# A minibinder interface on the bacterial UPF0102 protein HGMM_F04B01C07

The starting design was a 91-residue helical minibinder modelled against the bacterial UPF0102 protein HGMM_F04B01C07. None of the binders was made or assayed, and all structures and outcomes were computed.

Target sequence: MNRRQALGKWGEETARRYLLNRGYHILEQNVRTPYGEIDLIVQRVDDPIVVFVEVKTRASSSLGWPEESVTLRKASHLLASADHYAAEHGIESWQIDVISIIGTPGKGYRLRHFENALGG

Starting design: MSSDSALSPELQRLFNAIRAVARELGLSSQALMLVIKSAETGDPVELDKSPRAEAVARRIQRAVYRFNRGEASVDETTAEVNRILREVRRQ

Structure prediction before any mutation:
């Protein structure tokens, strides 16, 4: 596993822990669809809304938030992936969140959670 | 360009406006994905929809194409898409 893959994996685990601490259950992780991969699928107890989460991670050696942004193209692929998964699993109510992380393992991090970032 | 900014509120508004038009046209999320992808190159896209729906989708495609080329700002593009949305809703 190269350094970028390791950073991404750490970011996903960091987001997973954050969501667990906020009362979410992890339904699935790293789900492939014909339109792309979904990083995390989560849901709060007693909430019918299923949440599809995109995790973006950047090393603390760089300034500012992750250079990779949610572009119109990425947003459209995320929407198609979420829609596909929801149809396959009979999910009627869902949203797409983005979690952005800046940091490195063992050295602290900053996190922003953008709820319903691709809502209509 | 502003399209590369992480979670820009302006870009979110643009995407949501485009999605609203797609909903009015009955476009699937997959069809919307194709329209947005085609707007990166300007290549034609076929949507297997009525001529009216395809004409509106082409207007969206052209607006996003100009935005991608830097020929229109995110705010100008959003305003154009919102004008299209209002027109579609009147029908």
């Amino acid at each position: 596993m190269n350094r970028r893959q390791a950073l991404g994996k750490w970011g996903e685990e960091t987001a997973r822990r954050y969501l667990l601490n906020r009362g979410y259950h992890i339904l699935e992780q790293n789900v492939r669809t014909p339109y792309g991969e979904i990083d995390l699928i989560v849901q709060r107890v007693d909430d019918p809304i299923v949440v599809f989460v995109e995790v973006k991670t950047r090393a603390s050696s760089s300034l500012g938030w992750p250079e990779e942004s949610v572009t119109l193209r990425k947003a459209s692929h995320l929407l198609a992936s979420a829609d596909h998964y929801a149809a396959e699993h009979g999910i009627e109510s869902w949203q797409i969140d983005v979690i952005s992380i800046i940091g490195t393992p063992g050295k602290g991090y900053r996190l922003r959670h953008f709820e319903n970032a691709l809502g209509g | 360009m502003s399209s590369d900014s992480a979670l820009s509120p302006e870009l979110q508004r643009l995407f949501n406006a485009i999605r609203a038009v797609a909903r009015e046209l009955g476009l699937s999320s997959q069809a919307l994905m194709l329209v947005i992808k085609s707007a990166e190159t300007g290549d034609p896209v076929e949507l297997d929809k009525s001529p009216r729906a395809e004409a509106v989708a082409r207007r969206i495609q052209r607006a996003v194409y100009r935005f991608n080329r830097g020929e229109a700002s995110v705010d100008e593009t959003t305003a154009e898409v919102n004008r299209i949305l209002r027109e579609v809703r009147r029908q």

The binder laid its first two helices against a target helix. Binder L11, L14 and F15 (helix 1), I36 (helix 2) and F67 (helix 3) gathered around target L72. Helix 2 ran from target D83, hydrogen-bonded by binder S29, to target R73, which formed a salt bridge with binder E40. In the binder's N-terminal loop, L7 rested on target V70.

## Helix 2 along the target helix

The first design combined M33L and F67Y. Binder M33 had contacted target Y35, S76 and H77, and F67 had contacted target L72. The score was essentially unchanged, so the starting design remained the current lead. L33 kept target S76 and H77 but lost Y35, while Y67 still met L72, suggesting that the methionine's reach was dispensable.

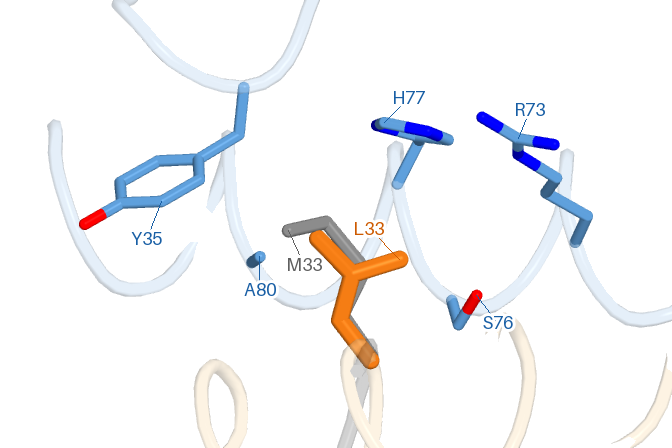
M33L beside target Y35, S76 and H77, with the old side chain in gray, the new one in orange and target residues in blue. Throughout, dashed lines are the polar contacts of just the one model drawn; only those that persist from model to model count as bonds in the text.

S29Y replaced the serine that lay against target L79 and A80 and hydrogen-bonded to D83. The modelled interface improved, and this design became the current lead. Y29 gave up that bond but touched target L79, D83 and W94, so the larger ring probably covered surface beyond the reach of serine. Hydrogen bonds also appeared from binder A6, Q12 and Q30 to the backbones of target A117, L118 and A80, respectively.

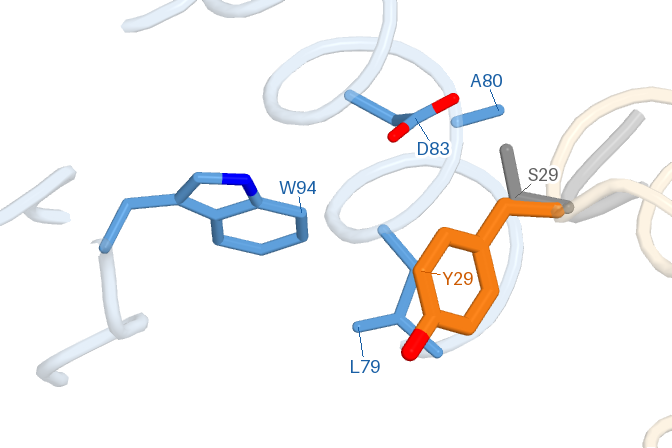
S29Y with target L79, A80, D83 and W94.

## Helix 1 around target L72

L11F and Q12N altered a leucine resting on target L72 and the glutamine bonded to the target L118 backbone. This design scored about level with the current lead and was set aside. F11 added target T71, whereas N12 only grazed target A117, and binder A6 lost its backbone bond. Extra packing may have offset the lost hydrogen bonds.

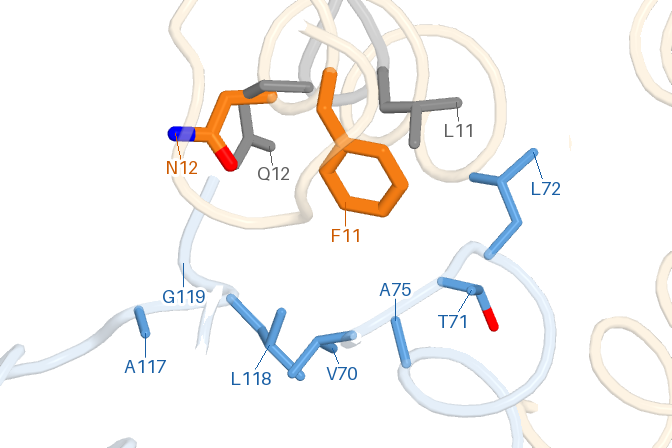
L11F and Q12N near target T71, L72, A117 and L118.

The next design paired D4P, at a loop residue that skimmed target E115 and A117, with F15L, at a ring contacting target L72, A75 and L79. The modelled interface held about steady, and neither mutation was kept. P4 lay marginally against target F114, and L15 retained target L72 and L79. A smaller hydrophobic residue apparently did much of the phenylalanine's work.

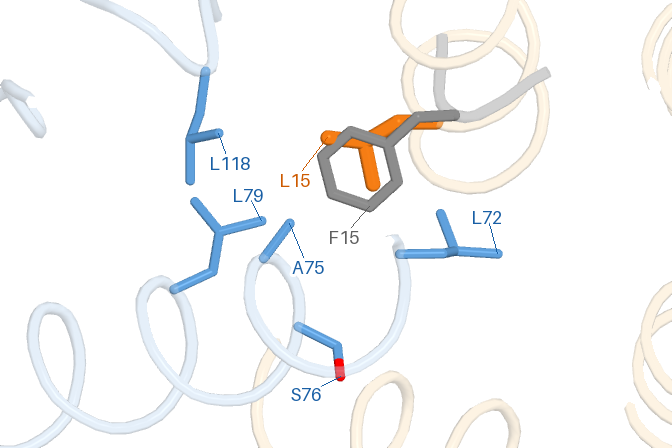
F15L among target L72, A75, S76 and L79.

L11D placed a carboxylate where the binder's leucine had met target L72. By the score, it was far inferior to the current lead. No reliable binding pose emerged. The cost of desolvating a charge beside a hydrophobic side chain may have contributed, at least in this sequence background.

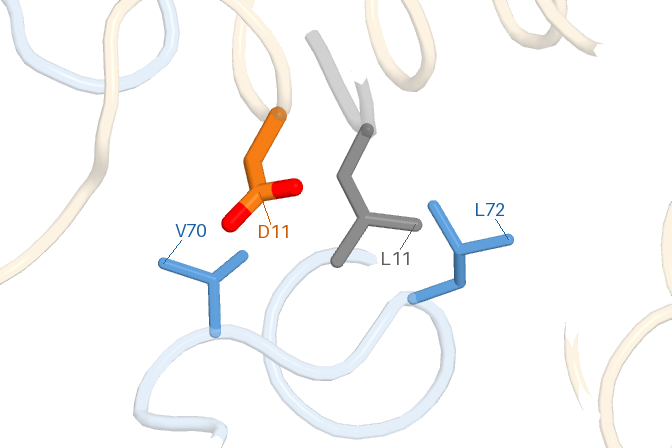
L11D next to target V70 and L72.

## The helical face and the N-terminal loop

Q30F and K37A both fell in helix 2. Q30 had touched target Y35 and hydrogen-bonded to D83 and the A80 backbone, while K37 had lain against the like-charged target R73. The modelled interface deteriorated sharply. The binder could not be placed with confidence; loss of the glutamine's bonds was a plausible cause, although neither mutation was isolated.

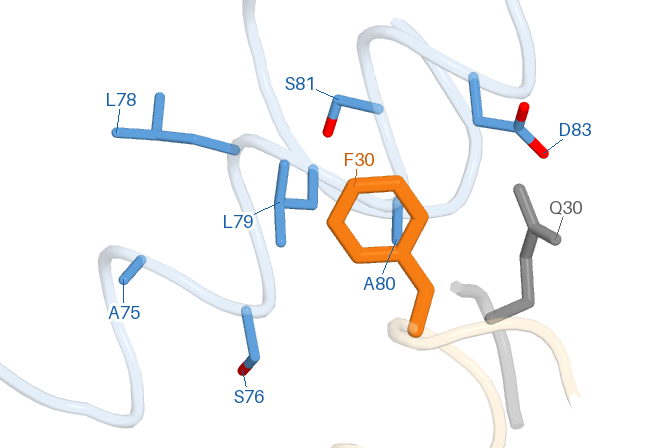
Q30F superimposed on the earlier design's pose, near target L79, A80 and D83.

L11D was then combined with M33A, replacing the leucine on target L72 and a methionine spanning target Y35, S76, H77 and A80. This design was superior by the score, and both mutations entered the current lead. D11 made only slight contact with target L72, and A33 touched target S76 alone. Binder L7 gained target A75, and F15 regained target S76. Because L11D alone had fared so poorly, the small alanine may have let the helices settle in a way that accommodated the aspartate. M33A was not examined by itself.

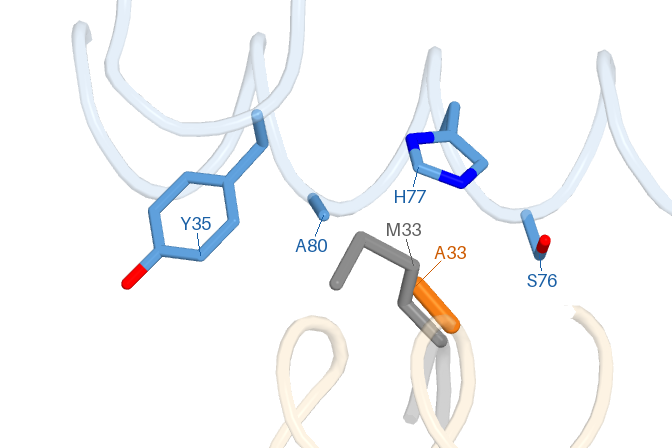
M33A opposite target Y35, S76, H77 and A80.

In the binder's loop, D4S and A6E were introduced together. D4 had contacted target F114, and A6 had sat against target V70 and V98 while pairing with the A117 backbone. A large deterioration of the modelled interface followed. Both new residues made only glancing contacts, and the bonds from binder positions 5 and 6 to target A117 disappeared. Glutamate was probably too large and polar for a site between valines, though D4S may have contributed.

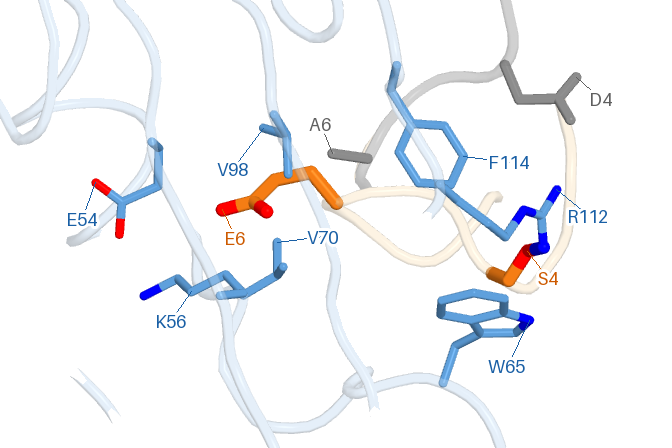
A6E and D4S with target V70, V98, R112 and F114.

## The central hydrophobic patch

F15Y and E40Q changed the ring lying across target L72, A75, S76 and L79 and the glutamate paired with target R73. The resulting design scored far below the current lead. The binder shifted, with Y15 hydrogen-bonding to the target L118 backbone and Q40 to target H77, and the loop lost its bonds to target A117. The added hydroxyl, the missing salt bridge or both could have favored this displacement.

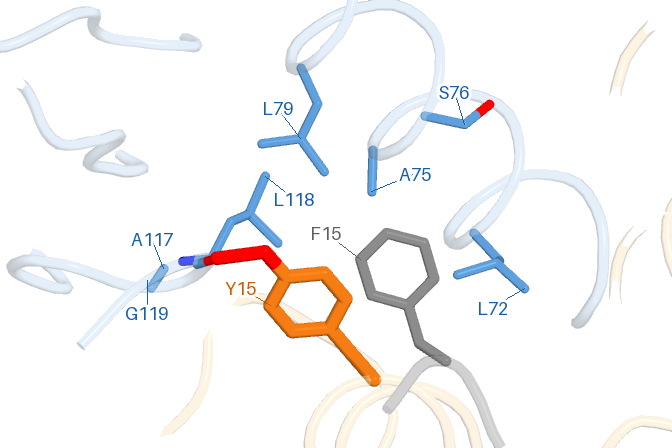
F15Y near target L72, L79 and L118.

Another design joined F15W, at the same central ring, to Y29K, which removed the tyrosine covering target L79, A80, D83 and W94. The modelled interface deteriorated markedly. In an altered pose, W15 and K29 bonded to the backbones of target L118 and W94, respectively, and the loop's bonds to target A117 were lost. Neither new residue contacted target L79, which may explain part of the decline.

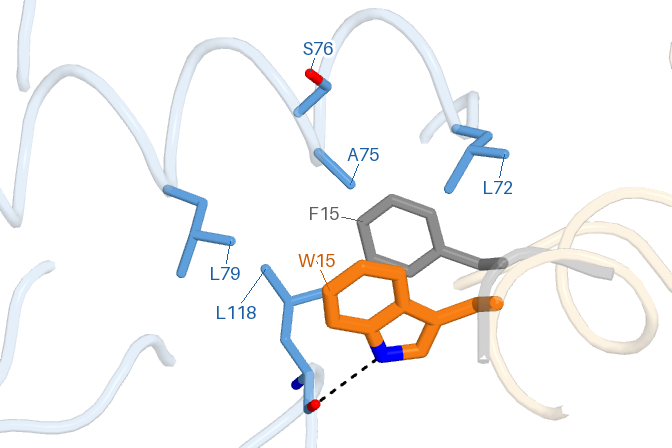
F15W with target L72, A75, L79 and L118.

D4P and F15N replaced the aspartate on target F114 and the phenylalanine on the target helix. This combination was greatly inferior by the score and yielded no dependable pose. Since D4P had been tolerated alongside F15L in an earlier lead, the polar asparagine on a largely nonpolar patch seemed the likelier cause.

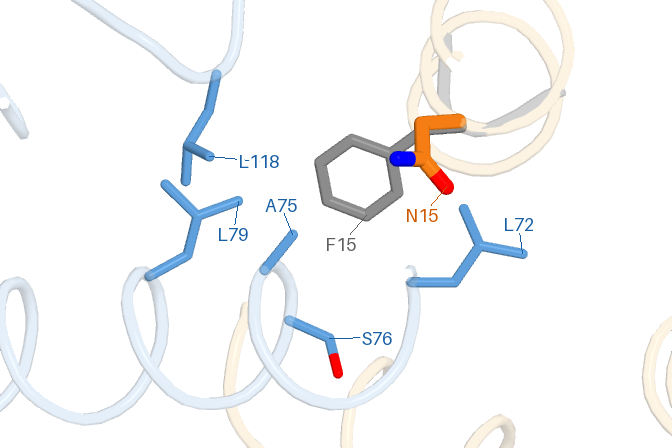
F15N overlaid on the earlier design's pose, beside target L72, A75 and L79.

## The region facing target R73

K37W put a bulky indole in place of the binder lysine that lay against target R73. The modelled interface deteriorated severely, and the binder's position became uncertain. The mutation removed a like charge, but tryptophan may have been too large for the space.

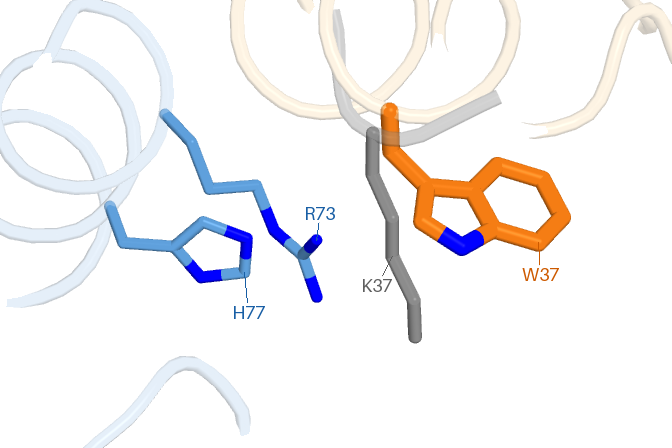
K37W placed on the earlier design's pose, with target R73 and H77.

K37G removed that lysine side chain altogether and came with F67Y, at a ring that by then only brushed target L72. The modelled interface improved, and both mutations were carried into the current lead. G37 had no persistent target contact, Y67 rested on target L72, and binder E40 lost its salt bridge to target R73. Relief of charge repulsion without added bulk, closer packing by Y67, or both may have helped. Neither could be credited alone: F67Y had been part of a neutral pair, and the charge-removing K37A part of a far inferior one.

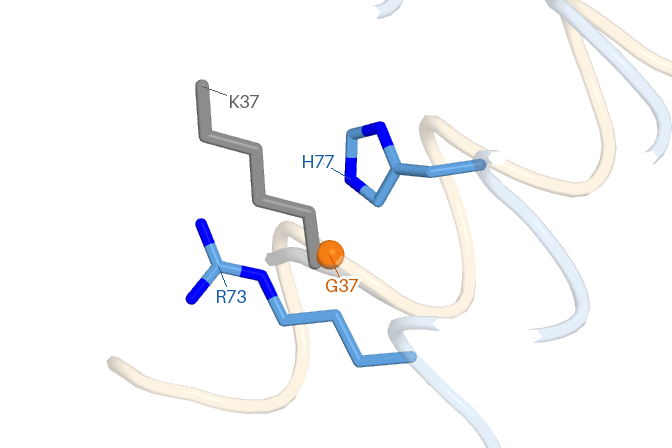
K37G facing target R73 and H77.

## Helix 1 and the target's C-terminal loop

F15R introduced a positive charge where the ring had covered target L72, A75, S76 and L79. The score placed this design far below the current lead. R15 left the patch and only skirted target A117, L118 and G119, while the binder shifted and A6 lost its backbone pairing. The nonpolar surface probably offered the charge no compensation for burial.

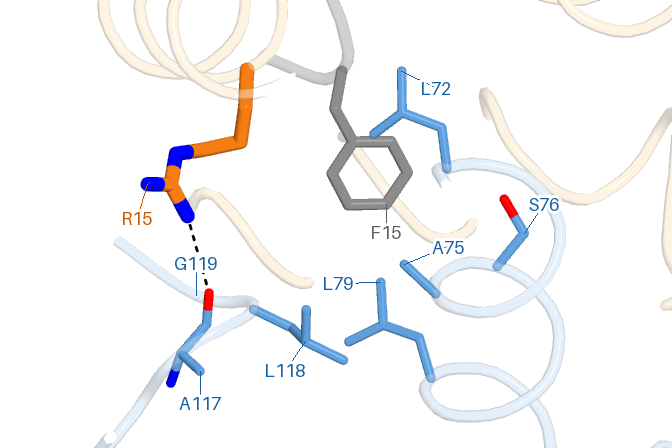
F15R with target L72, L79, A117, L118 and G119.

S3H and L14W changed a loop serine in faint contact with target E115 and a helix 1 leucine against target L72. The design proved far inferior by the score. Without a trustworthy pose, contacts could not explain the result, although crowding by tryptophan around target L72 was plausible.

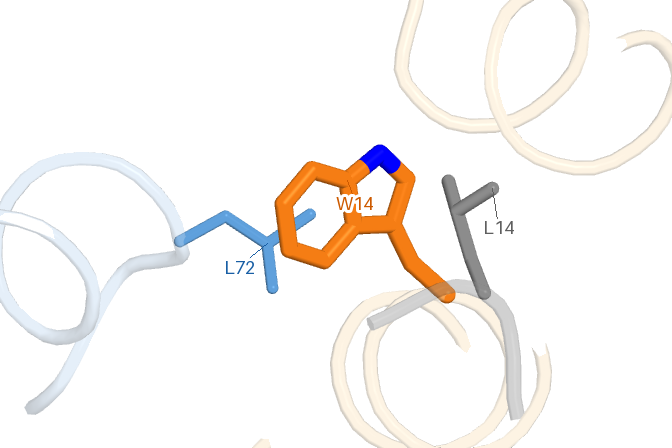
L14W beside target L72.

F15W was next made alone, enlarging the ring that spanned target L72 to L79. The modelled interface deteriorated substantially. W15 kept target L72 and L79 and bonded to the L118 backbone, but lost A75 and S76 as the binder moved and its A6 pairing broke. As with tyrosine, a larger ring bearing a hydrogen-bond donor appeared to favor a different placement.

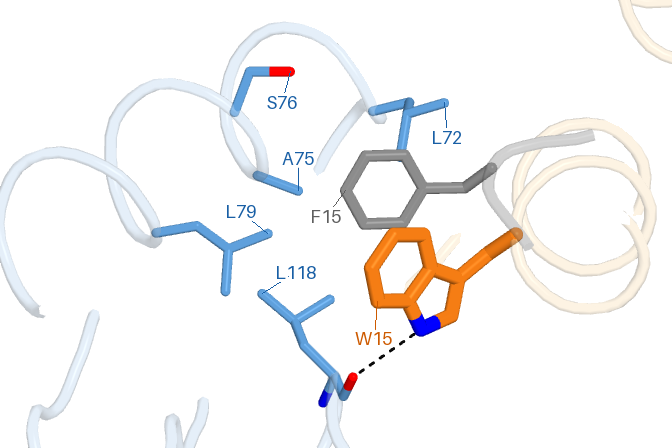
F15W among target L72, A75, S76, L79 and L118.

Q12E exchanged the amide bonded to the target L118 backbone for a carboxylate of similar size. This design was much inferior to the current lead by the score. E12 made no lasting target contact, the pose changed, and binder A6 parted from target V70 and A117. Glutamine probably donated a hydrogen bond that glutamate could not. The bond had also been lost in the neutral design containing Q12N, so the new charge may have mattered too.

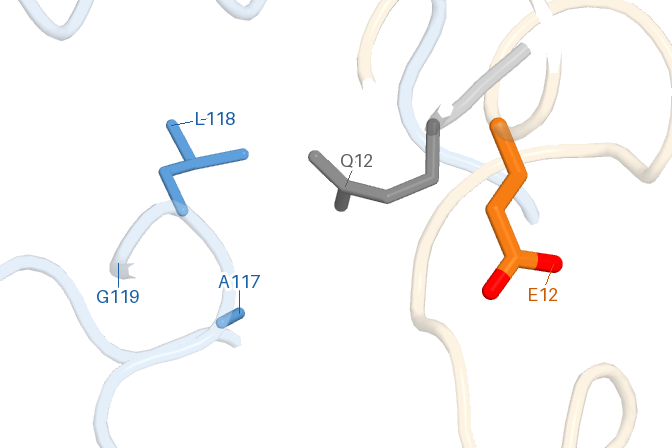
Q12E near target A117, L118 and G119.

## The interface as a whole

The best design carried L11D, S29Y, M33A, K37G and F67Y. It was far superior to the starting design by the score, and its interface was predicted with confidence.

Final design: MSSDSALSPEDQRLFNAIRAVARELGLSYQALALVIGSAETGDPVELDKSPRAEAVARRIQRAVYRYNRGEASVDETTAEVNRILREVRRQ

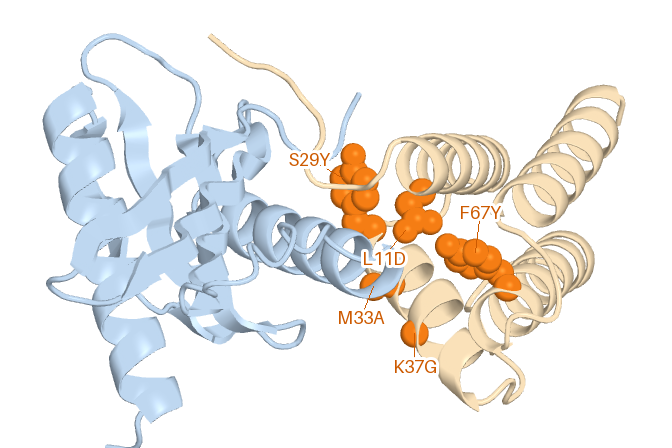
The final complex, with the target in pale blue, the binder in pale orange and side chains that differ from the start as orange spheres.

The predictions favored a hydrophobic center, with binder L14, F15, I36 and Y67 around target L72. Position 15 suited phenylalanine and tolerated leucine in one pairing, whereas every design with tyrosine, tryptophan, asparagine or arginine there scored far lower. Along helix 2, the models preferred tyrosine at 29, reaching target W94, and small residues at 33 and 37, although both reductions came with a second mutation. Aspartate at 11 was accepted only alongside A33.

Around this center, the favored design hydrogen-bonded to the target backbone: binder S5 and A6 to target A117, binder Q12 and R19 to target L118, and binder Q30 to target A80. The predictions therefore supported keeping a small residue at binder position 6 and neutral amides at 12 and 30, and avoiding glutamate at 6 or 12, tryptophan at 14 or 37, and new contacts gained at the cost of displacing the binder.